The site posed a mixed chemical problem: exposed hydrophobic side chains lay on helices and a loop among acidic and basic residues, so a binder had to cover nonpolar surface while accommodating the charges around it. The target was a protein-tyrosine-phosphatase-like N-terminal domain-containing protein from Microbacterium, and the binder was an antibody Fv. All structures and binding outcomes here were computed, not measured.

Target: MPHRTPEETVSIEEIAERLRPRFPEVPEETVRSVVEDSFDELHDAHVRDFVAVLVEKQAKKRLKAL

Starting design: VH: QVQLVQSGAEVKKPGSSVKVSCKASGYTSSKYYLHWVRQAPGQGLEWMGIIYVKLGLDYYNQRFKGRVTITADESTSTAYMELSSLRSEDTAVYYCARDDSSGVTIAYWGQGTLVTVSS VL: DIVMTQTPLSLSVTPGQPASISCRSSQSLLRSNGDNSLHWYLQKPGQSPQLLIYKVSNRASGVPDRFSGSGSGTDFTLKISRVEAEDVGVYYCMQRLKAPITFGQGTKLEIK

Predicted structure:
Amino acid sequence: MPHRTPEETVSIEEIAERLRPRFPEVPEETVRSVVEDSFDELHDAHVRDFVAVLVEKQAKKRLKAL
Amino acid sequence: QVQLVQSGAEVKKPGSSVKVSCKASGYTSSKYYLHWVRQAPGQGLEWMGIIYVKLGLDYYNQRFKGRVTITADESTSTAYMELSSLRSEDTAVYYCARDDSSGVTIAYWGQGTLVTVSS
Amino acid sequence: DIVMTQTPLSLSVTPGQPASISCRSSQSLLRSNGDNSLHWYLQKPGQSPQLLIYKVSNRASGVPDRFSGSGSGTDFTLKISRVEAEDVGVYYCMQRLKAPITFGQGTKLEIK
């Protein structure tokens, strides 16, 4: 299970909330899951800054491909 | 050891484009961030954008929106920065730069590529 | 954008004397884990920038211990306890807490 800081958890929630209205036909849980997966993909030891901006870009890309 | 070697200096006319290359050596993973930073003559450093090479995920300083494109070719360990619609104020040294292995901050810089835009 | 402001912009120092450079950010650079995303670079004449100090106070590999950094939040300082001839160049602070990455204007250090 990925370990997340409180700051990272808040970022995931904020990104999911921004993306929901752009993808109204995607279930809320799917939007959140895609954001979490995108965050986890970028959360290795080399990803310390820009996480919120890059996660949102990656999650949006994945949601568009649904 | 990480080393970044950039393509040579270029002289360009206003309105044209330039594509600068940055060849990386000394590492075996695509899990790193590469930046482009420029410096006009006698001036400070200006960050242009970033790419996470593994995913090809790029992000740009909005001051360059629509004019800069950063790409990477994993098979040749080479990244590129293309700047379009050149103007005289784009005359600068362009650096590629890479984060340290821990991703804390930029630790490795290329030698710089002078791009001169003049008629 | 987070604005980074350095003072002074130019500094002329007698060899062996101390030097101090201030960097202020328009927003706090403090992360929830207690780290500040503030780093210092030195650009020697005719060279590419090189990492000097990361996360406020950590010296990069090969950087002499006469260089030290301090500060937190919005106020940061780089100190050189005894300036030497090889220290000439332009010093930049840099933040990477938020995109776009921004640098201070630079402080040019010269020997007098």

Numbering runs sequentially along each chain. Binder residues carry VH or VL, and unprefixed residues belong to the target. At the start, VH W47, VH I50, VL A99 and VL I101 surrounded F50, while VL R31 and VL R96 formed salt bridges with D49.

In round 1, VH L57->W was predicted to strengthen the association relative to the starting design. In CDR-H2, leucine had touched L42 and Q58. Tryptophan kept both and reached S38, E41, L54 and V55, suggesting that its broad ring covered the helical surface better. VH K54 also gained a salt bridge with D44, and VH Y33 a hydrogen bond to the V47 backbone. This design became the running best.

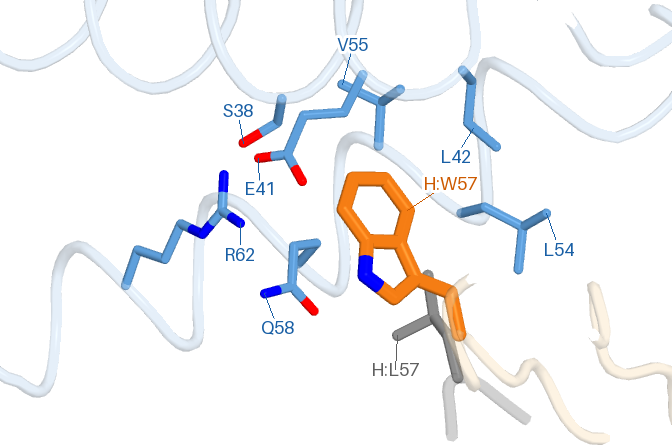
VH L57->W is shown near S38, E41, L42, L54, V55 and Q58, with the old side chain gray, the new one orange and target residues blue. Dashes in these pictures mark polar contacts in a single prediction; the discussion ignores those that don't recur across predictions.

In round 2, the VH Y52->M and VH W57->D variant, set against the running best, was modelled as a far weaker binder. No reliable pose emerged. The CDR-H2 tyrosine had contacted L42 and A45 and hydrogen-bonded to D44. Methionine lacked its hydroxyl, and aspartate put a charge where tryptophan had covered leucines, so either replacement could have been responsible.

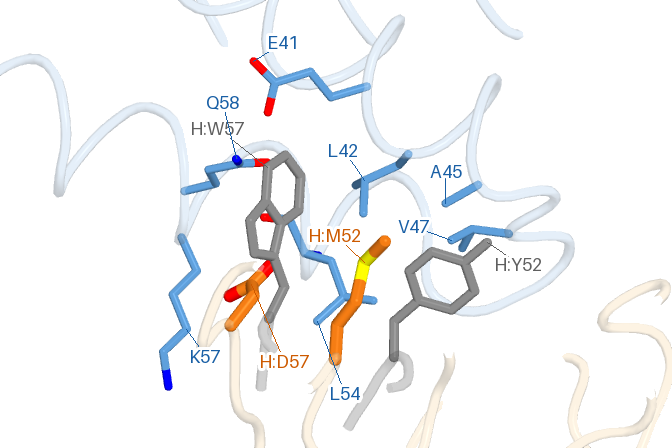
VH Y52->M and VH W57->D are shown with E41, L42, A45, L54 and Q58.

Round 3 tried VL P100->Q, for which binding was computed to be weaker than the running best's. Neither side chain at this CDR-L3 position touched the target steadily. The cost was presumably indirect, since hydrogen bonds from VH Y33 to V47 and from VL S32 to E7 disappeared.

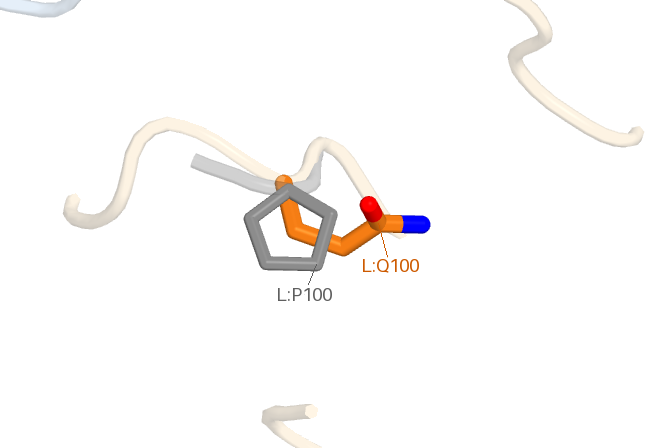
VL P100->Q is shown with no target residue near enough to draw.

In round 4, the VH Y33->V and VH K54->Y variant was predicted to be the weaker binder versus the running best. In CDR-H1, tyrosine had lain against A45, V47 and L54 and bonded to the V47 backbone, whereas valine made no lasting contact. The new CDR-H2 tyrosine only grazed A45 and V47, giving up lysine's salt bridge with D44. The two losses could not be weighed separately.

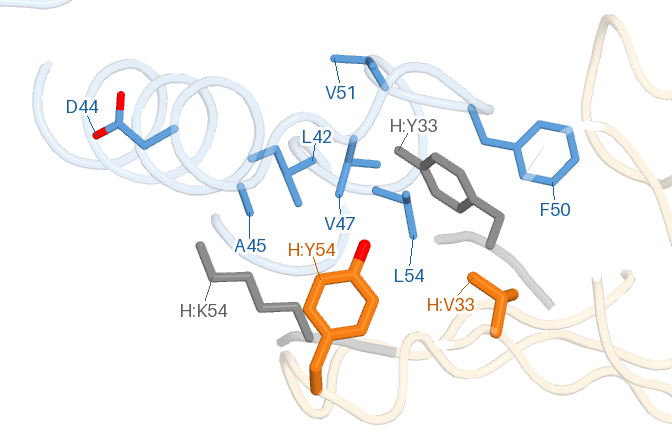
VH Y33->V and VH K54->Y are shown with D44, A45, V47 and L54.

In round 5, the affinity of the VH Y33->T and VH L55->M variant was estimated to be lower than that of the running best. Threonine, like valine, seemed too short to reach the target. Methionine touched L42 and A45 where leucine had touched E41 and L42. The whole pose also shifted, blurring each replacement's contribution.

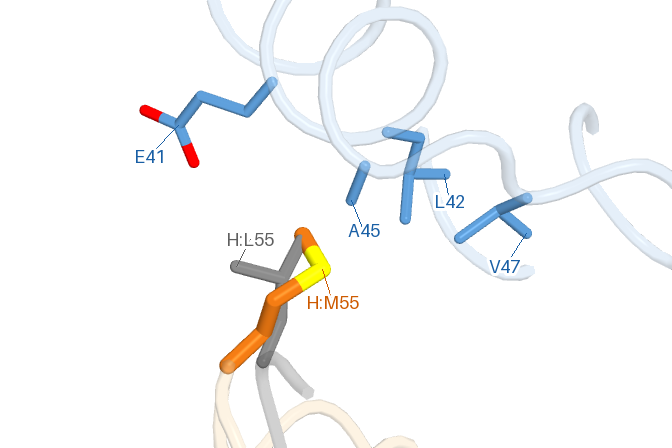
VH L55->M is shown with E41, L42, A45 and V47.

In round 6, VH I50->Y with VL I101->L greatly weakened the predicted association relative to the running best. Both isoleucines had rested against F50. The bulkier tyrosine or the differently branched leucine may have spoiled that fit, but no trustworthy pose was available to show it.

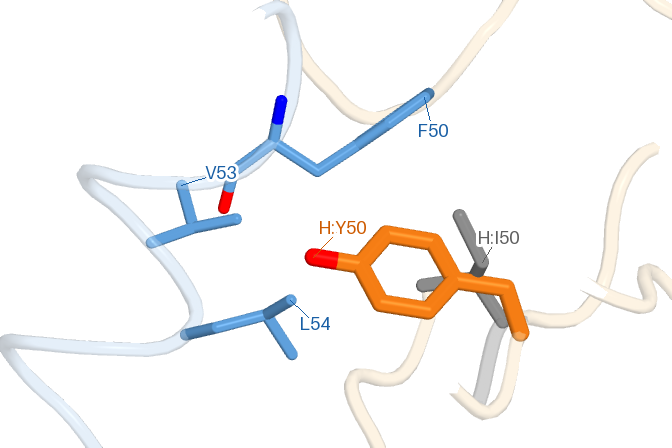
VH I50->Y is overlaid on the earlier design's pose, with F50, V53 and L54.

In round 7, the VH D99->K variant was modelled as a far weaker binder than the running best. This CDR-H3 aspartate had contacted V47, and the variant could not be placed with confidence. Lysine's length or reversed charge may have disturbed the fit against the target loop.

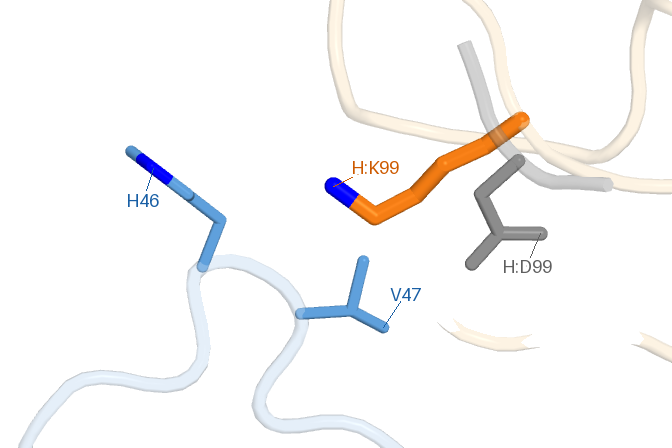
VH D99->K is overlaid on the earlier design's pose, with H46 and V47.

Round 8 tried VL S37->N, for which computed binding was essentially unaltered. The CDR-L1 serine had made no steady contact, while asparagine hydrogen-bonded to D49. Such a bond may only repay the cost of displacing water. The running best kept its serine.

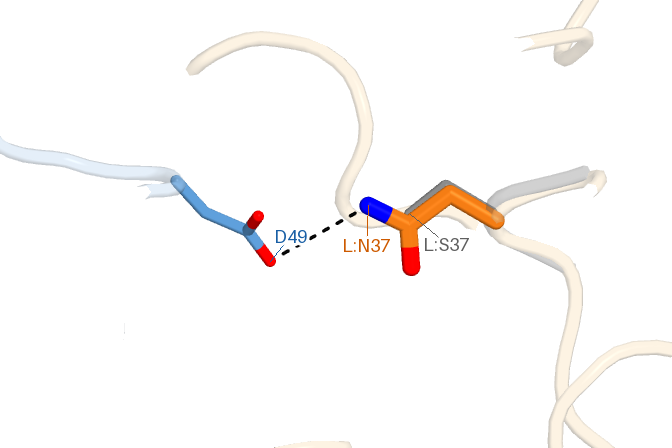
VL S37->N is shown with D49.

In round 9, the VH H35->F and VL R96->S variant was predicted to be much the stronger binder versus the running best. In CDR-H1, phenylalanine kept histidine's contact with F50, plausibly as a better nonpolar partner. In CDR-L3, arginine's salt bridge with D49 and contact with F50 gave way to a serine hydrogen bond with D49. VH S101 also reached H46, and VH T105 reached F50. The gain could not be assigned to either replacement, and both were carried forward.

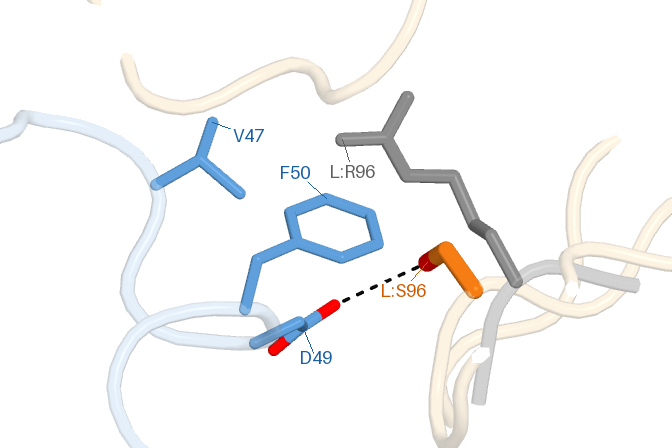
VL R96->S is shown with V47, D49 and F50.

In round 10, the affinity of the VH S29->F and VH W57->L variant was estimated to be far below that of the running best. VH position 29 made no steady contact before or after. Leucine retained L42 and Q58 but lost S38, E41 and L54, which, given round 1, made the missing tryptophan the likelier cause.

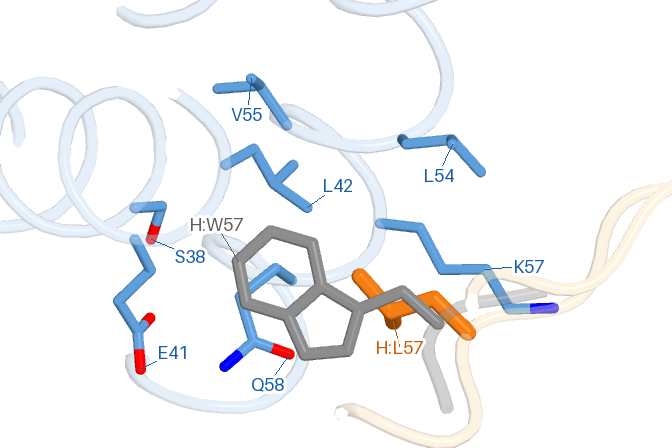
VH W57->L is shown with S38, E41, L42, L54 and Q58.

In round 11, VH K54->G with VH W57->L greatly weakened the modelled association relative to the running best. Glycine gave up the salt bridge with D44. Leucine held on to L54 this time but again missed S38 and E41. Both losses may have contributed.

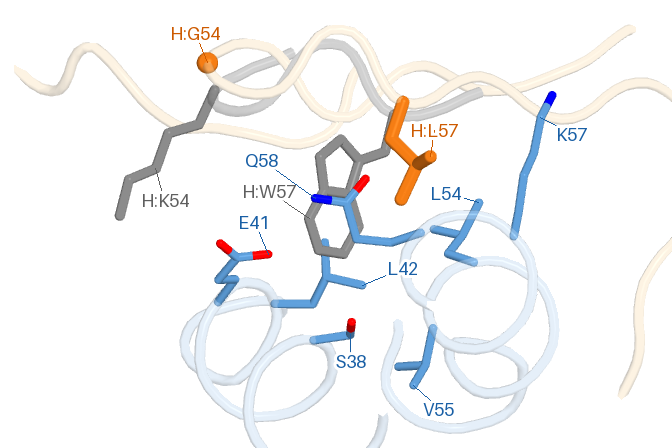
VH W57->L and VH K54->G are shown with S38, E41, L42, L54 and Q58.

In round 12, the VL S96->V variant, set against the running best, was a weaker predicted binder. Valine touched D49 but could not hydrogen-bond to it as serine had. VH T105 gained a bond to D49, while VH Y33 lost its bond to V47, an exchange that was apparently unfavorable in this setting.

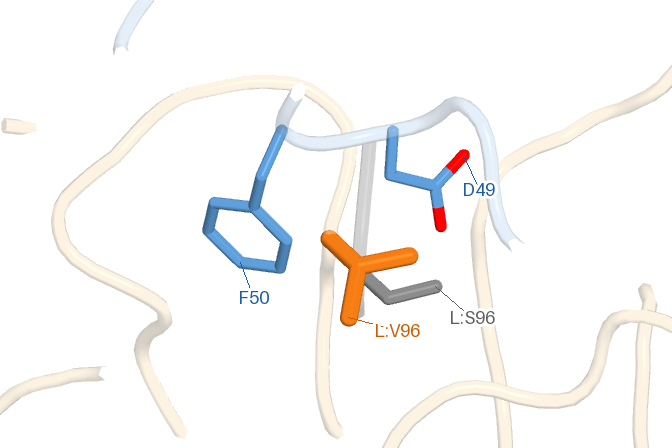
VL S96->V is shown with D49 and F50.

Round 13 paired VH Y59->L with VL I101->F, and computed binding was weaker than the running best's. Leucine kept tyrosine's contact with V53 and added K57, while phenylalanine kept F50 and added V53. However, VH S101 left H46, VH T105 left F50 and VL S96 lost its bond to D49, so local gains may have cost fit elsewhere.

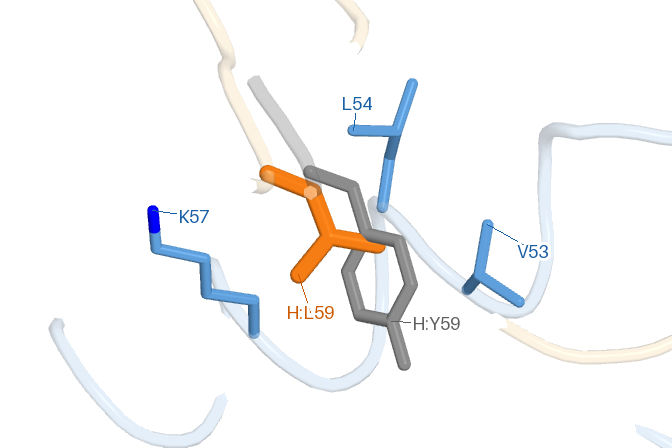
VH Y59->L is shown with V53, L54 and K57.

In round 14, the VH W57->T and VL S37->K variant was expected to be much the weaker binder versus the running best. It had no dependable pose. Threonine presumably could not span the surface that tryptophan had covered. The effect of lysine, where serine had only brushed D49, remained unresolved.

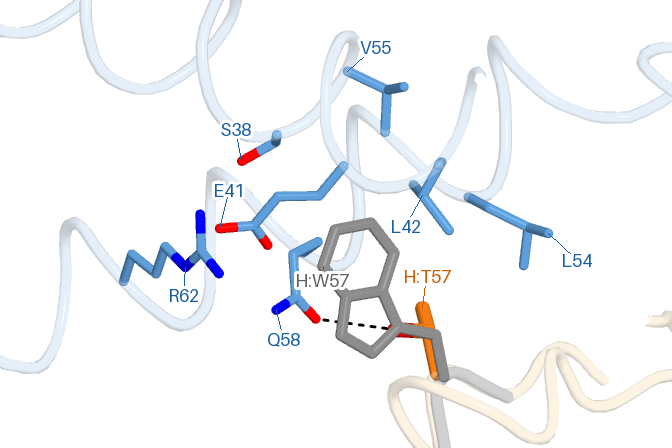
VH W57->T is shown with S38, E41, L42, L54 and Q58.

In round 15, the affinity of the VL S96->V and VL P100->Q variant was estimated to be higher than that of the running best. Valine traded serine's hydrogen bond for contact with both D49 and F50, while glutamine, like proline, had no steady target contact. VH W47 regained F50, and VH I50 reached L54. Each replacement had fared worse alone, although glutamine was tried on an earlier design. Removing proline may have let CDR-L3 settle valine against F50, but the contacts did not establish this. Both were carried forward.

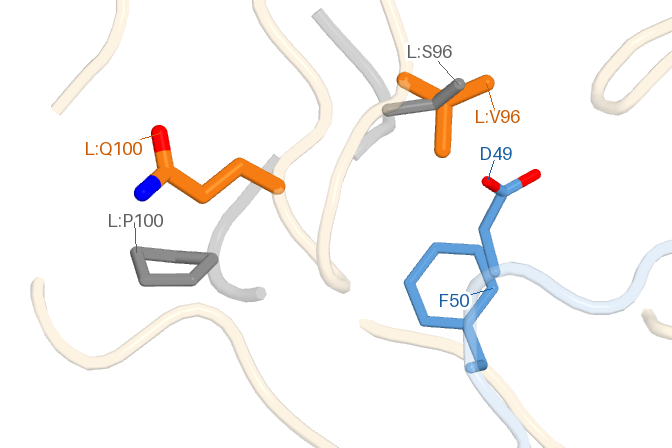
VL S96->V and VL P100->Q are shown with D49 and F50.

In round 16, VH L55->N with VH D99->V greatly weakened the predicted association relative to the running best. Polar asparagine only skimmed E41 and L42, which leucine had covered, and contacts elsewhere with A45, F50 and L54 were lost. Valine kept aspartate's contact with V47, so any cost of removing that charge was not evident at the position itself.

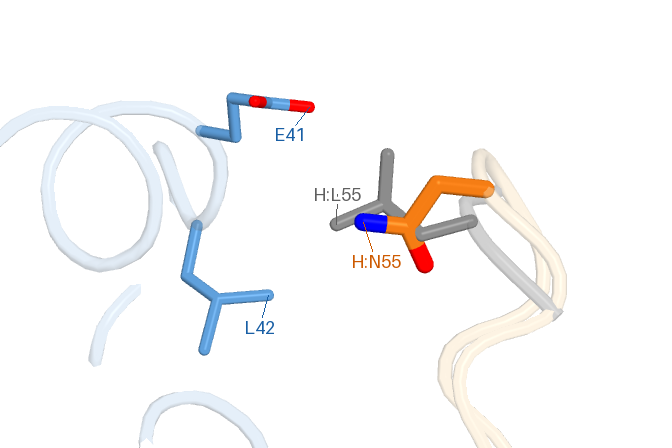
VH L55->N is shown with E41 and L42.

The overall best was the round 15 design, carrying VH H35->F, VH L57->W, VL R96->V and VL P100->Q. It was predicted to bind far more strongly than the start, with a confidently modelled interface.

Final design: VH: QVQLVQSGAEVKKPGSSVKVSCKASGYTSSKYYLFWVRQAPGQGLEWMGIIYVKLGWDYYNQRFKGRVTITADESTSTAYMELSSLRSEDTAVYYCARDDSSGVTIAYWGQGTLVTVSS VL: DIVMTQTPLSLSVTPGQPASISCRSSQSLLRSNGDNSLHWYLQKPGQSPQLLIYKVSNRASGVPDRFSGSGSGTDFTLKISRVEAEDVGVYYCMQVLKAQITFGQGTKLEIK

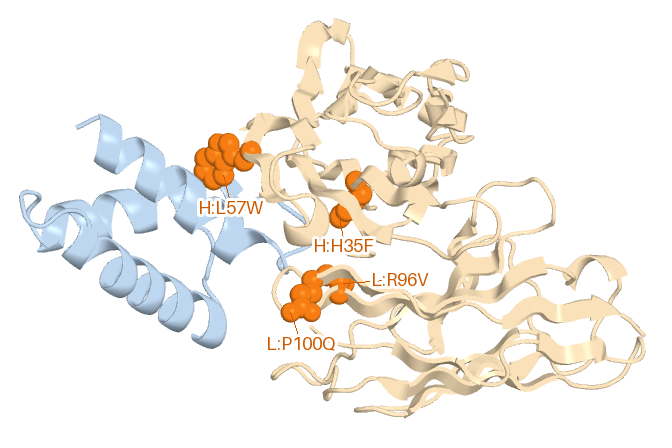
The final complex is shown with the target pale blue, the binder pale orange and side chains that differ from the start as orange spheres.

For this target, the predictions favored a broad aromatic ring at VH 57 over L42 and L54, and a nonpolar enclosure for F50 built from VH F35, VH W47, VH I50, VL A99 and VL I101. Valine at VL 96 joined it profitably only alongside VL Q100. Along the target loop and nearby helices, the favored design kept tyrosines at VH 33, 52 and 59, leucine at VH 55 and aspartate at VH 99. Complementary charges lined the site: VH K54 for D44, VH D58 for K57 and VL R31 for D49. The predictions disfavored smaller residues at VH 57 and lysine at VH 99. With less certainty, because the replacements came in pairs, they also argued against shortening VH Y33, removing the charge of VH K54 and enlarging the isoleucines beside F50.